The target is a nucleotidyl transferase of the AbiEii/AbiGii toxin family from a Deltaproteobacteria bacterium, possibly a single domain of the full protein.

Target sequence: MKQTLQVINQLEKEGIIKTYAMGGATALLFYTEPALTFDIDIFIFLPESQQKNSLINLSPLYQALEKKGYSSKKEHILIEGIAVQFIPAYNALVTEAVQKATKKNYEVLEIKVLSLEYLLAIMLDTNRPKDRERINYLIKETNYSSEVLRDILKDHSLIKKWENNFGKI

The starting design is a helical minibinder of 80 residues: SILEELKKLLKMAKESEGDDYFEPYKEFFERLLESGELSDYESMFEDYARNKIRPLYEMNEKDRRKMVKKILEELIKELQ

In silico complex, binder last:
């Protein structure tokens, strides 16, 4: 994992990505005891030159990774033995989540990680069965701020969706 | 033609219920990759076919449909 995260930090340093935050199931290792998948989800902002009318061009990112010796397999790219998925910030919720990402240490590396409350909000927004299972686990196993989460859900019209699945917030 | 297929996919994305449009969308781009037909088109088609299918899965249904429609509209515009 360390070597993979070094590559991600280098992509940001080189300006290949504007910024990033780790999300998805692997980000949970910063908030609770790991019982996690091995895929890494990296939410990104691309340089403005690659963002035009809602059409986001990921080819420069993948070309840069190929030059570094990393190859694609279907929808993932293997970076130092770990499958990585790059996810552009595609709506207001994810954009806000990345903008407000927190800095965490993985060993000696500083990385950016989505906050626990934004992880919960994004999982609720996608609402797949595995997302609901993860939310149930995190409600029980973490010290998320219900006040912060409620404000996020309110700002993104997710209060009713949360209450329908998990009760009053 | 590719243009006519893109127009059919756009119509499906506008008119279908739920995710019914999305499997034909994926199959179209996978077929273009497998056939080698992408060699005649700009890197934008290749990017959507190789790099963008998985991120669309990670979106909620509403944002996925919106993004698919925008992608198809831009590609149709590029071919006209």
């Amino acid at each position: 994992m360390k070597q993979t995260l070094q590559v991600i930090n280098q992509l940001e340093k080189e300006g290949i990505i504007k910024t990033y935050a780790m999300g998805g199931a692997t980000a949970l290792l910063f908030y609770t005891e790991p019982a996690l998948t091995f895929d890494i989800d990296i939410f990104i902002f691309l340089p403005e030159s690659q963002q035009k009318n809602s059409l986001i061009n990921l080819s420069p990112l993948y070309q840069a990774l190929e030059k570094k010796g990393y190859s694609s397999k279907k929808e993932h790219i293997l970076i130092e033995g770990i499958a990585v998925q790059f996810i552009p910030a595609y709506n207001a919720l994810v954009t806000e989540a990345v903008q407000k990402a927190t800095k965490k240490n993985y060993e000696v590396l500083e990385i950016k990680v989505l906050s626990l409350e934004y992880l919960l909000a994004i999982m609720l927004d996608t609402n797949r069965p595995k997302d609901r299972e993860r939310i149930n686990y995190l409600i029980k196993e973490t010290n998320y701020s219900s006040e912060v989460l409620r404000d996020i859900l309110k700002d993104h019209s997710l209060i009713k969706k949360w209450e329908n699945n998990f009760g009053k917030i | 033609s590719i243009l006519e297929e893109l127009k059919k996919l756009l119509k499906m994305a506008k008119e279908s219920e739920g995710d019914d449009y999305f499997e034909p969308y994926k199959e179209f781009f996978e077929r273009l990759l497998e056939s080698g037909e992408l060699s005649d088109y700009e890197s934008m088609f290749e990017d959507y076919a190789r790099n963008k299918i998985r991120p669309l899965y990670e979106m909620n249904e509403k944002d996925r449909r919106k993004m698919v429609k925008k992608i198809l509209e831009e590609l149709i515009k590029e071919l006209q």

On the target, the site runs from a loop bearing L55 and I56, past helical L58, S59 and Y62, across strand residues D41, Q85, I87 and P88, to Y90, N91, D125 and R128. All structures and binding effects described here are computed, and none has been measured. Each round modifies the running best and is compared with it.

## Round 1: positions 51, 58 and 74

The changes are N51->H + E58->N + E74->A. Binder N51 rests against target L58 and Y62, and binder E74 against target L55. Binder E58 lies on target Q85 and I87 and forms a salt bridge with R128, close to the like-charged D41.

Predicted affinity is about the same, so the starting design stays. H51 keeps both neighbours, A74 only grazes target L55, and N58 retains just a backbone hydrogen bond to target Y90. Relief of repulsion and a new salt bridge from binder R54 to target D39 may offset the losses.

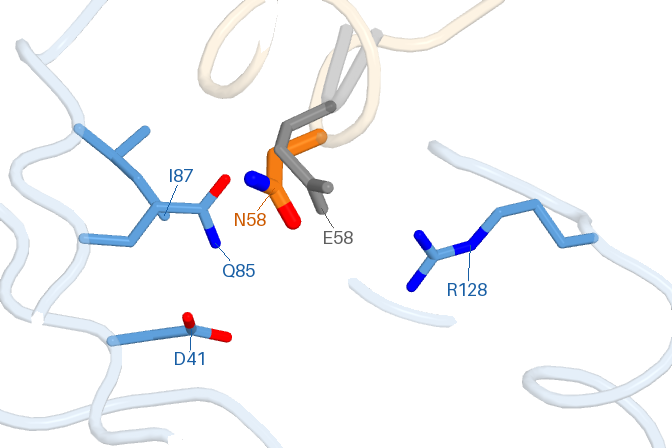
Binder E58->N near target D41, Q85, I87 and R128, with the old side chain gray, the new one orange and target residues blue. Only one of the repeated predictions is pictured each time, with dashes for its possible hydrogen bonds; the description keeps to bonds found in a majority of the models.

## Round 2: positions 51 and 63

Next is N51->M + D63->N. Binder N51 touches target L58 and Y62, while binder D63 leans on target Y90 and hydrogen-bonds to N91, near the acidic D125.

The pair is far inferior by the score and is dropped. No reliable binding arrangement emerges, so there are no contacts to show which change is responsible.

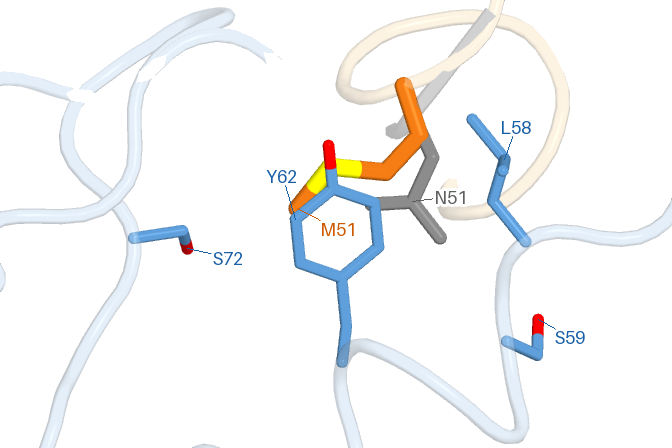
Binder N51->M with target L58, S59, Y62 and S72.

## Round 3: position 59

M59->E replaces a binder loop methionine that lies against target Y90.

Predicted affinity is much lower, and methionine stays. The model cannot place this variant with confidence. A plausible reason is that a carboxylate is costly to strip of water and suits an aromatic surface poorly.

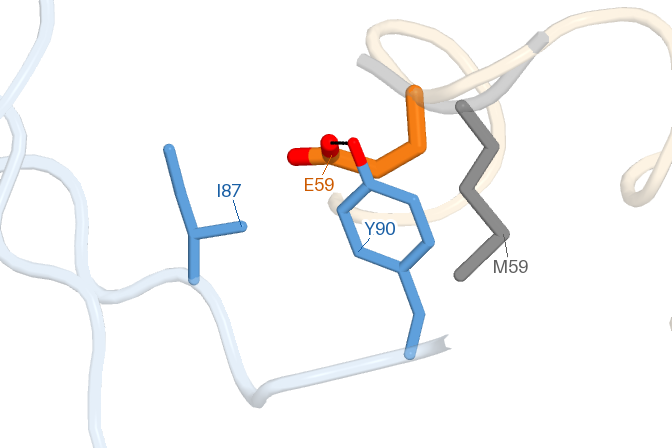
Binder M59->E beside target I87 and Y90.

## Round 4: position 52

K52->N alters a lysine in binder helix 4 that touches target I56 and L58 and hydrogen-bonds to the I56 backbone.

This is predicted to be helpful and becomes the running best. N52 keeps only the contact with target I56, which binder M67 now also reaches. Perhaps the shorter, neutral side chain lets this hydrophobic loop settle closer, though the contacts alone do not establish that.

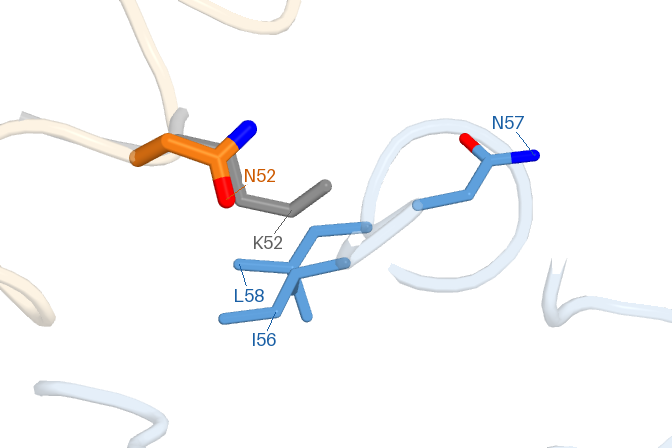
Binder K52->N next to target I56, N57 and L58.

## Round 5: positions 57, 58 and 67

This round combines Y57->E + E58->Y + M67->Y. Binder Y57 makes a backbone hydrogen bond with target R128, and binder M67 touches target I56. Binder E58 sits on target I87, between the attraction of R128 and the repulsion of D41.

The result is superior by the score, and all three carry forward. The binder shifts its pose. Y58 hydrogen-bonds to target D41, nestles among F43, I87 and Y90, and makes backbone hydrogen bonds to Y90 and T126. Binder R54 gains a salt bridge to target D41, Y67 meets target L55, and E57 hardly engages the target. Tyrosine plausibly suits position 58 because its ring covers hydrophobic surface while its hydroxyl satisfies the aspartate, but its share of the gain is not isolated.

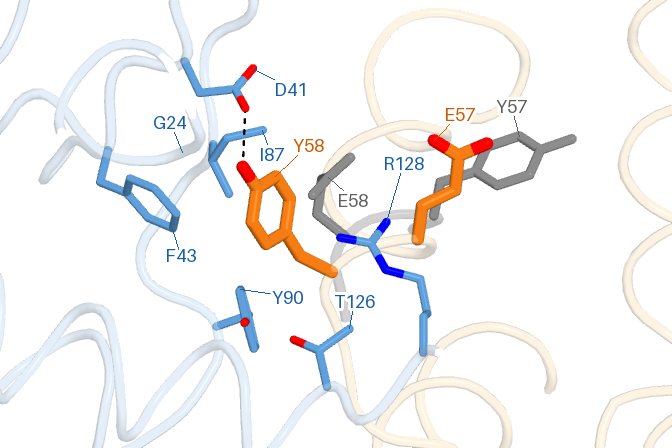
Binder E58->Y and Y57->E among target D41, F43, I87, Y90, T126 and R128.

## Round 6: position 59

M59->L puts leucine in place of the binder methionine resting on target Y90.

The swap is predicted to be very harmful and is discarded. L59 still touches target Y90 and adds N91. Elsewhere, contacts rearrange: binder N51 loses target Y62, and binder R54 loses target I87. Hydrophobicity alone is evidently insufficient, and the branched side chain may seat the binder differently.

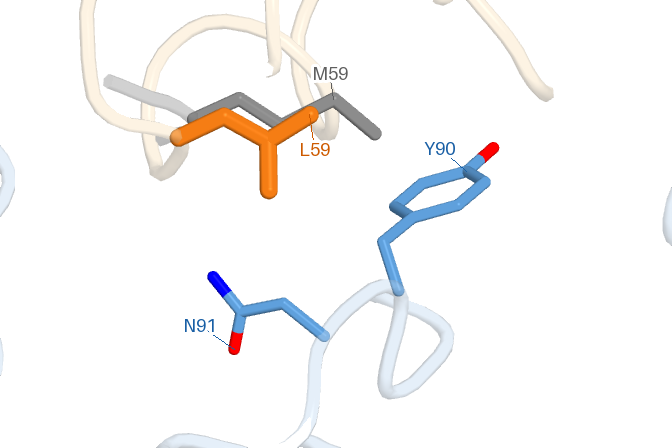
Binder M59->L with target Y90 and N91.

## Round 7: positions 30, 55 and 58

The changes are E30->T + P55->G + Y58->E. Binder E30 forms a salt bridge with target K74, binder P55 covers target I87 and P88, and binder Y58 occupies the patch around target D41 and F43.

Predicted affinity is lower, leaving the running best unchanged. T30 and G55 make no lasting contact. E58 recovers the salt bridge with target R128, but loses F43 and again puts negative charge beside D41. Lost hydrophobic coverage probably contributes, although the three effects cannot be separated.

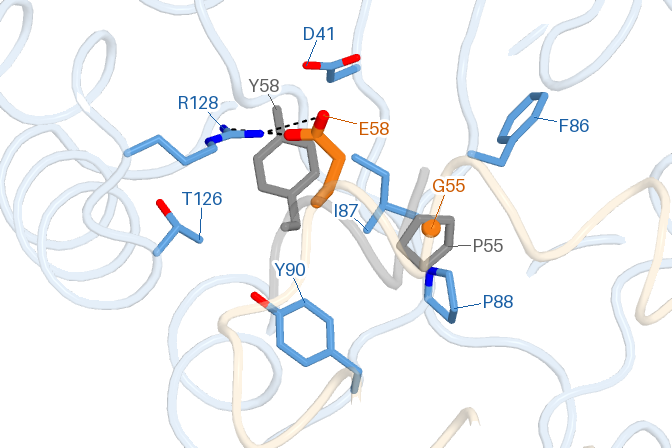
Binder Y58->E and P55->G near target D41, I87, P88, Y90 and R128.

## Round 8: positions 51 and 63

Here the pair is N51->Y + D63->E. Binder N51 contacts target L58 and Y62, while binder D63 now merely sits near the like-charged target D125.

Predicted affinity is higher, and both changes are kept. Y51 holds the same neighbours and adds a hydrogen bond to target S72. E63, one methylene longer, reaches target N91 and hydrogen-bonds to it, though it remains near D125. Extra reach to a polar partner could explain a benefit from either change.

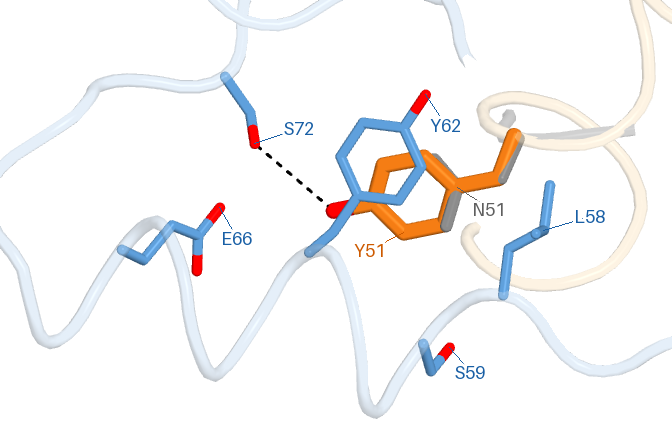
Binder N51->Y with target L58, Y62 and S72.

## Round 9: positions 54 and 58

R54->E + Y58->L changes both binder residues that engage target D41. R54 forms a salt bridge with it and lies across target Q85 and I87, while Y58 gives it a hydrogen bond.

This variant is inferior by the score and is set aside. L58 preserves the contacts with target F43, I87 and Y90, but has no hydroxyl to offer. E54 faces the negative charges of target D41 and E75. The likely cost is that D41 loses both partners and gains a repelling neighbour.

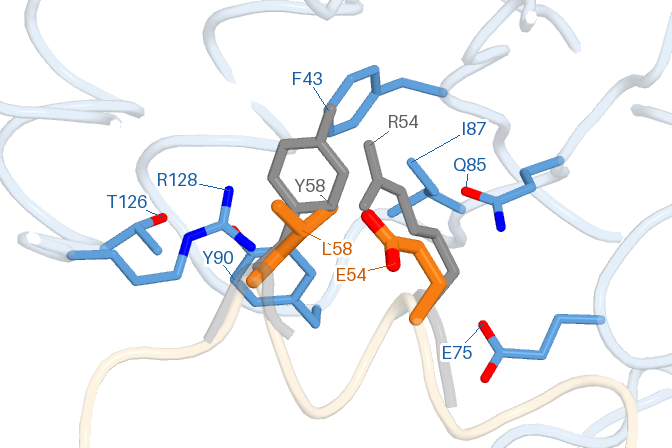
Binder Y58->L and R54->E near target F43, E75, Q85, I87 and Y90.

## Round 10: positions 57, 59 and 70

The set is E57->W + M59->V + K70->S. Binder E57 only brushes target T126 and R128, binder M59 lies on target Y90, and binder K70 touches target L55.

Together they are predicted to be severely harmful, and none is kept. The model finds no dependable placement for the binder. Given rounds 3 and 6, losing methionine is the leading suspect, but the other changes may contribute.

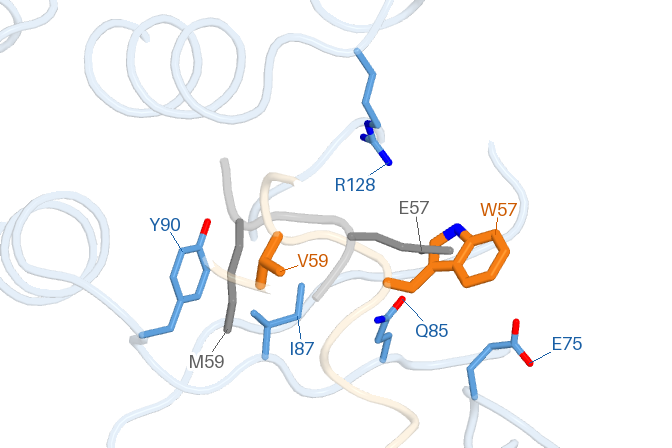
Binder M59->V and E57->W with target I87, Y90 and R128.

## Round 11: positions 50 and 70

In R50->K + K70->L, the binder's arginine touches target K74 and hydrogen-bonds to its backbone, and the outgoing lysine rests on target L55.

The pair is predicted to be harmless but brings no gain, so the running best stands. K50 keeps the contact without the hydrogen bond, and L70 only skims target S54 and L55. Binder Y51 also loses its bond to target S72, while binder D47 picks up target N57. None of the lost interactions appears indispensable.

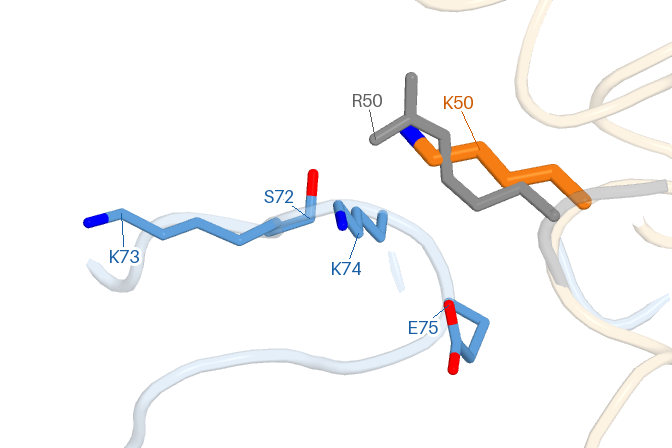
Binder R50->K beside target S72, K73, K74 and E75.

## Round 12: positions 48, 51 and 57

This round tries Y48->M + Y51->N + E57->Q. Binder Y48 lies against target L55, binder Y51 spans target L58, Y62 and S72, and binder E57 is at the fringe of the site.

Predicted affinity comes out lower, and the changes are dropped. M48 loses target L55 and scarcely reaches I56, N51 lacks the bond to target S72, and Q57 remains peripheral. Binder D47 also loses its hydrogen bond to target S59. Removing two rings probably weakens support along this side of the interface.

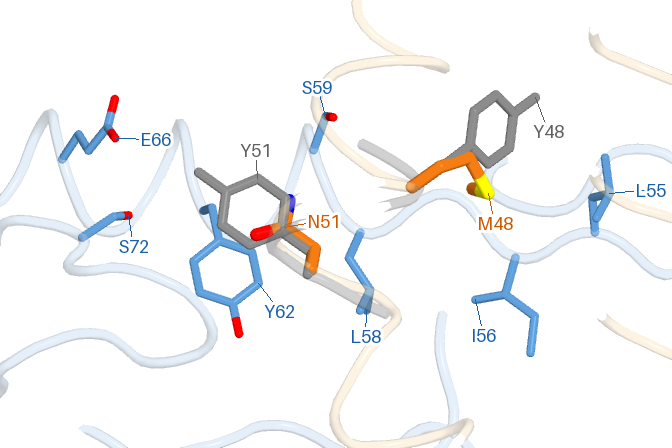
Binder Y51->N and Y48->M near target L55, I56, L58, Y62 and S72.

## Round 13: positions 30, 47 and 60

E30->Y + D47->H + N60->K alters three polar contacts: binder E30's salt bridge with target K74, binder D47's hydrogen bond to target S59, and binder N60's hydrogen bond to target D125.

By the score this is far inferior, and it is not carried forward. Yet each new residue finds a partner: Y30 hydrogen-bonds to target E75, H47 bonds to target N57, and K60 forms a salt bridge with target D125. The original pairings may fit better, but the contacts do not explain so large a drop.

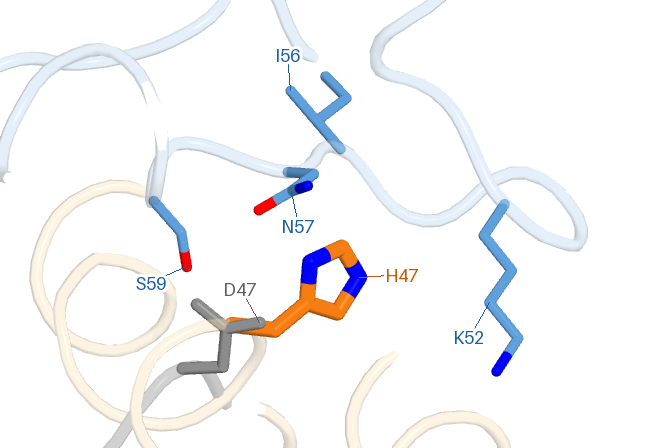
Binder D47->H with target K52, I56, N57 and S59.

## Round 14: position 59

M59->Q exchanges the binder methionine on target Y90 for a polar side chain of similar length.

Predicted affinity is far lower, so methionine remains. Q59 still touches target Y90, while binder E30 loses its salt bridge to target K74. Taken with glutamate and leucine, this suggests the position needs a side chain that is both nonpolar and unbranched, perhaps with sulfur against the ring.

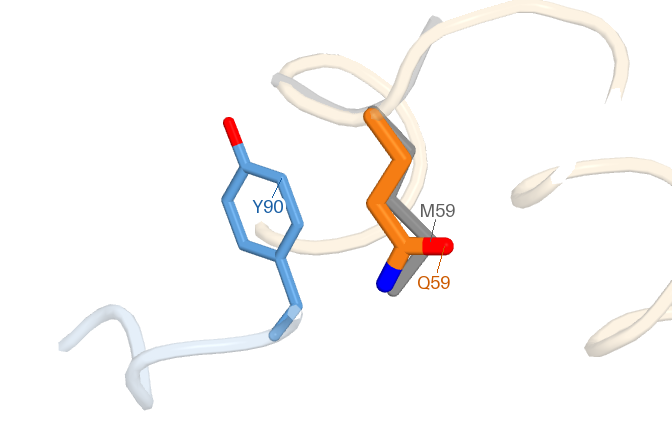
Binder M59->Q against target Y90.

## Round 15: position 34

E34->D shortens a glutamate in binder helix 2 that just reaches target K74.

There is essentially no change by the score, and the running best keeps glutamate. D34 has no persistent contact, suggesting that the original one contributes little in this design.

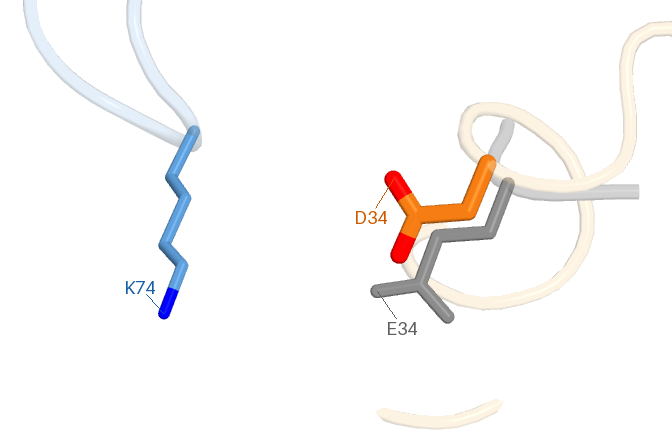
Binder E34->D near target K74.

## Round 16: positions 13 and 33

A13->V + L33->A changes residues in the binder's first two helices, neither in regular contact with the target.

Predicted affinity holds level, and the pair is not adopted. Both replacements also stay off the interface, which probably explains the lack of effect.

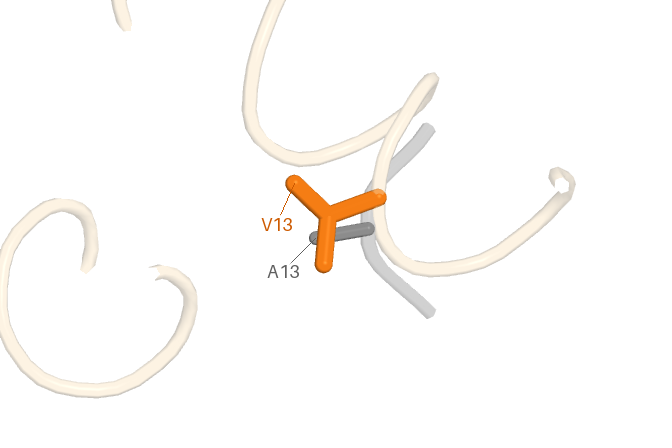
Binder A13->V, with no target residue close enough to be drawn.

## Round 17: positions 55, 71 and 74

The changes are P55->M + I71->L + E74->D. Binder P55 covers target I87 and P88. Binder I71 only grazes target L55, which binder E74 also touches.

The combination is predicted to be helpful and becomes the running best. M55 extends the coverage to target Y90, L71 sits firmly against target L55, and D74 keeps its contact. Binder E34 gains a salt bridge to target K74, and binder D47 a backbone hydrogen bond with target L58. Fuller packing on two hydrophobic patches is a likely reason, though no single change can be credited.

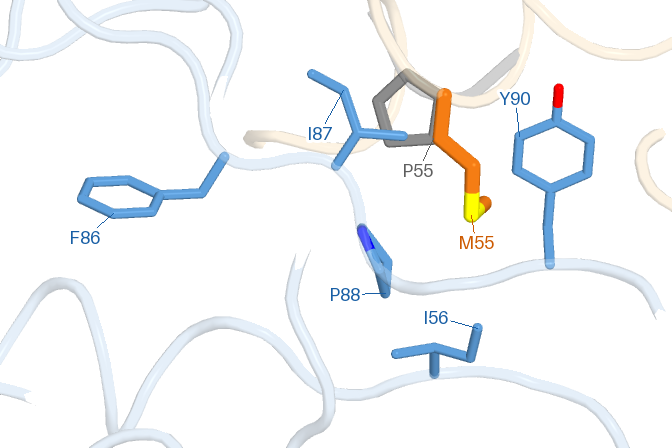
Binder P55->M with target I87, P88 and Y90.

## The resulting design

The overall best is the round 17 design, which accumulates the changes from rounds 4, 5, 8 and 17. Its predicted affinity is far higher than that of the starting design, and its interface is modelled with confidence.

Final sequence: SILEELKKLLKMAKESEGDDYFEPYKEFFERLLESGELSDYESMFEDYARYNIRMLEYMNEKERRKYVKKLLEDLIKELQ

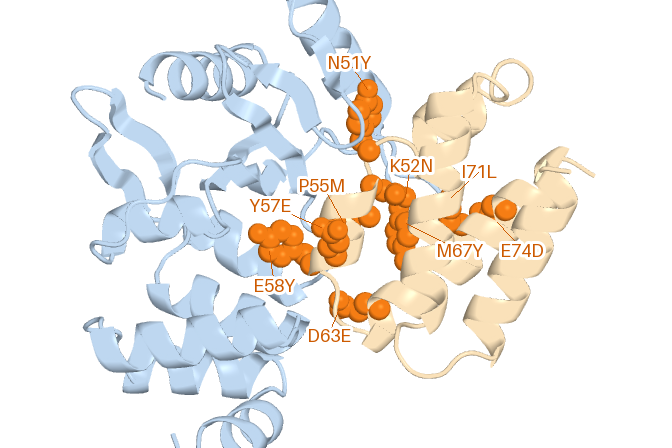
The final complex, with the target pale blue, the binder pale orange and side chains that differ from the start as orange spheres.

## What this target wants

The predictions most clearly favor methionine at binder position 59, against target Y90. Glutamate, leucine and glutamine each cause a large predicted loss on their own. Nearby, the favored design uses binder Y58 and M55 to cover the hydrophobic surface around target F43, I87 and Y90, with Y58 and R54 satisfying target D41. Acidic residues at binder 54 or 58 look best avoided, although that evidence comes from combined changes.

On the other side, the predictions favor tyrosines at binder 48 and 51, facing target L55, L58 and Y62, and asparagine over lysine at 52. Binder Y67 and L71 add nonpolar cover for target L55.

Around the edges, the favored design pairs binder D47 with target S59, binder N60 with target D125, binder E63 with target N91, and binder E30 with target K74. Replacing several such partners at once is disfavored, even when new bonds form. Binder positions 13, 33, 34, 50 and 70 appear more forgiving, at least for the changes in rounds 11, 15 and 16.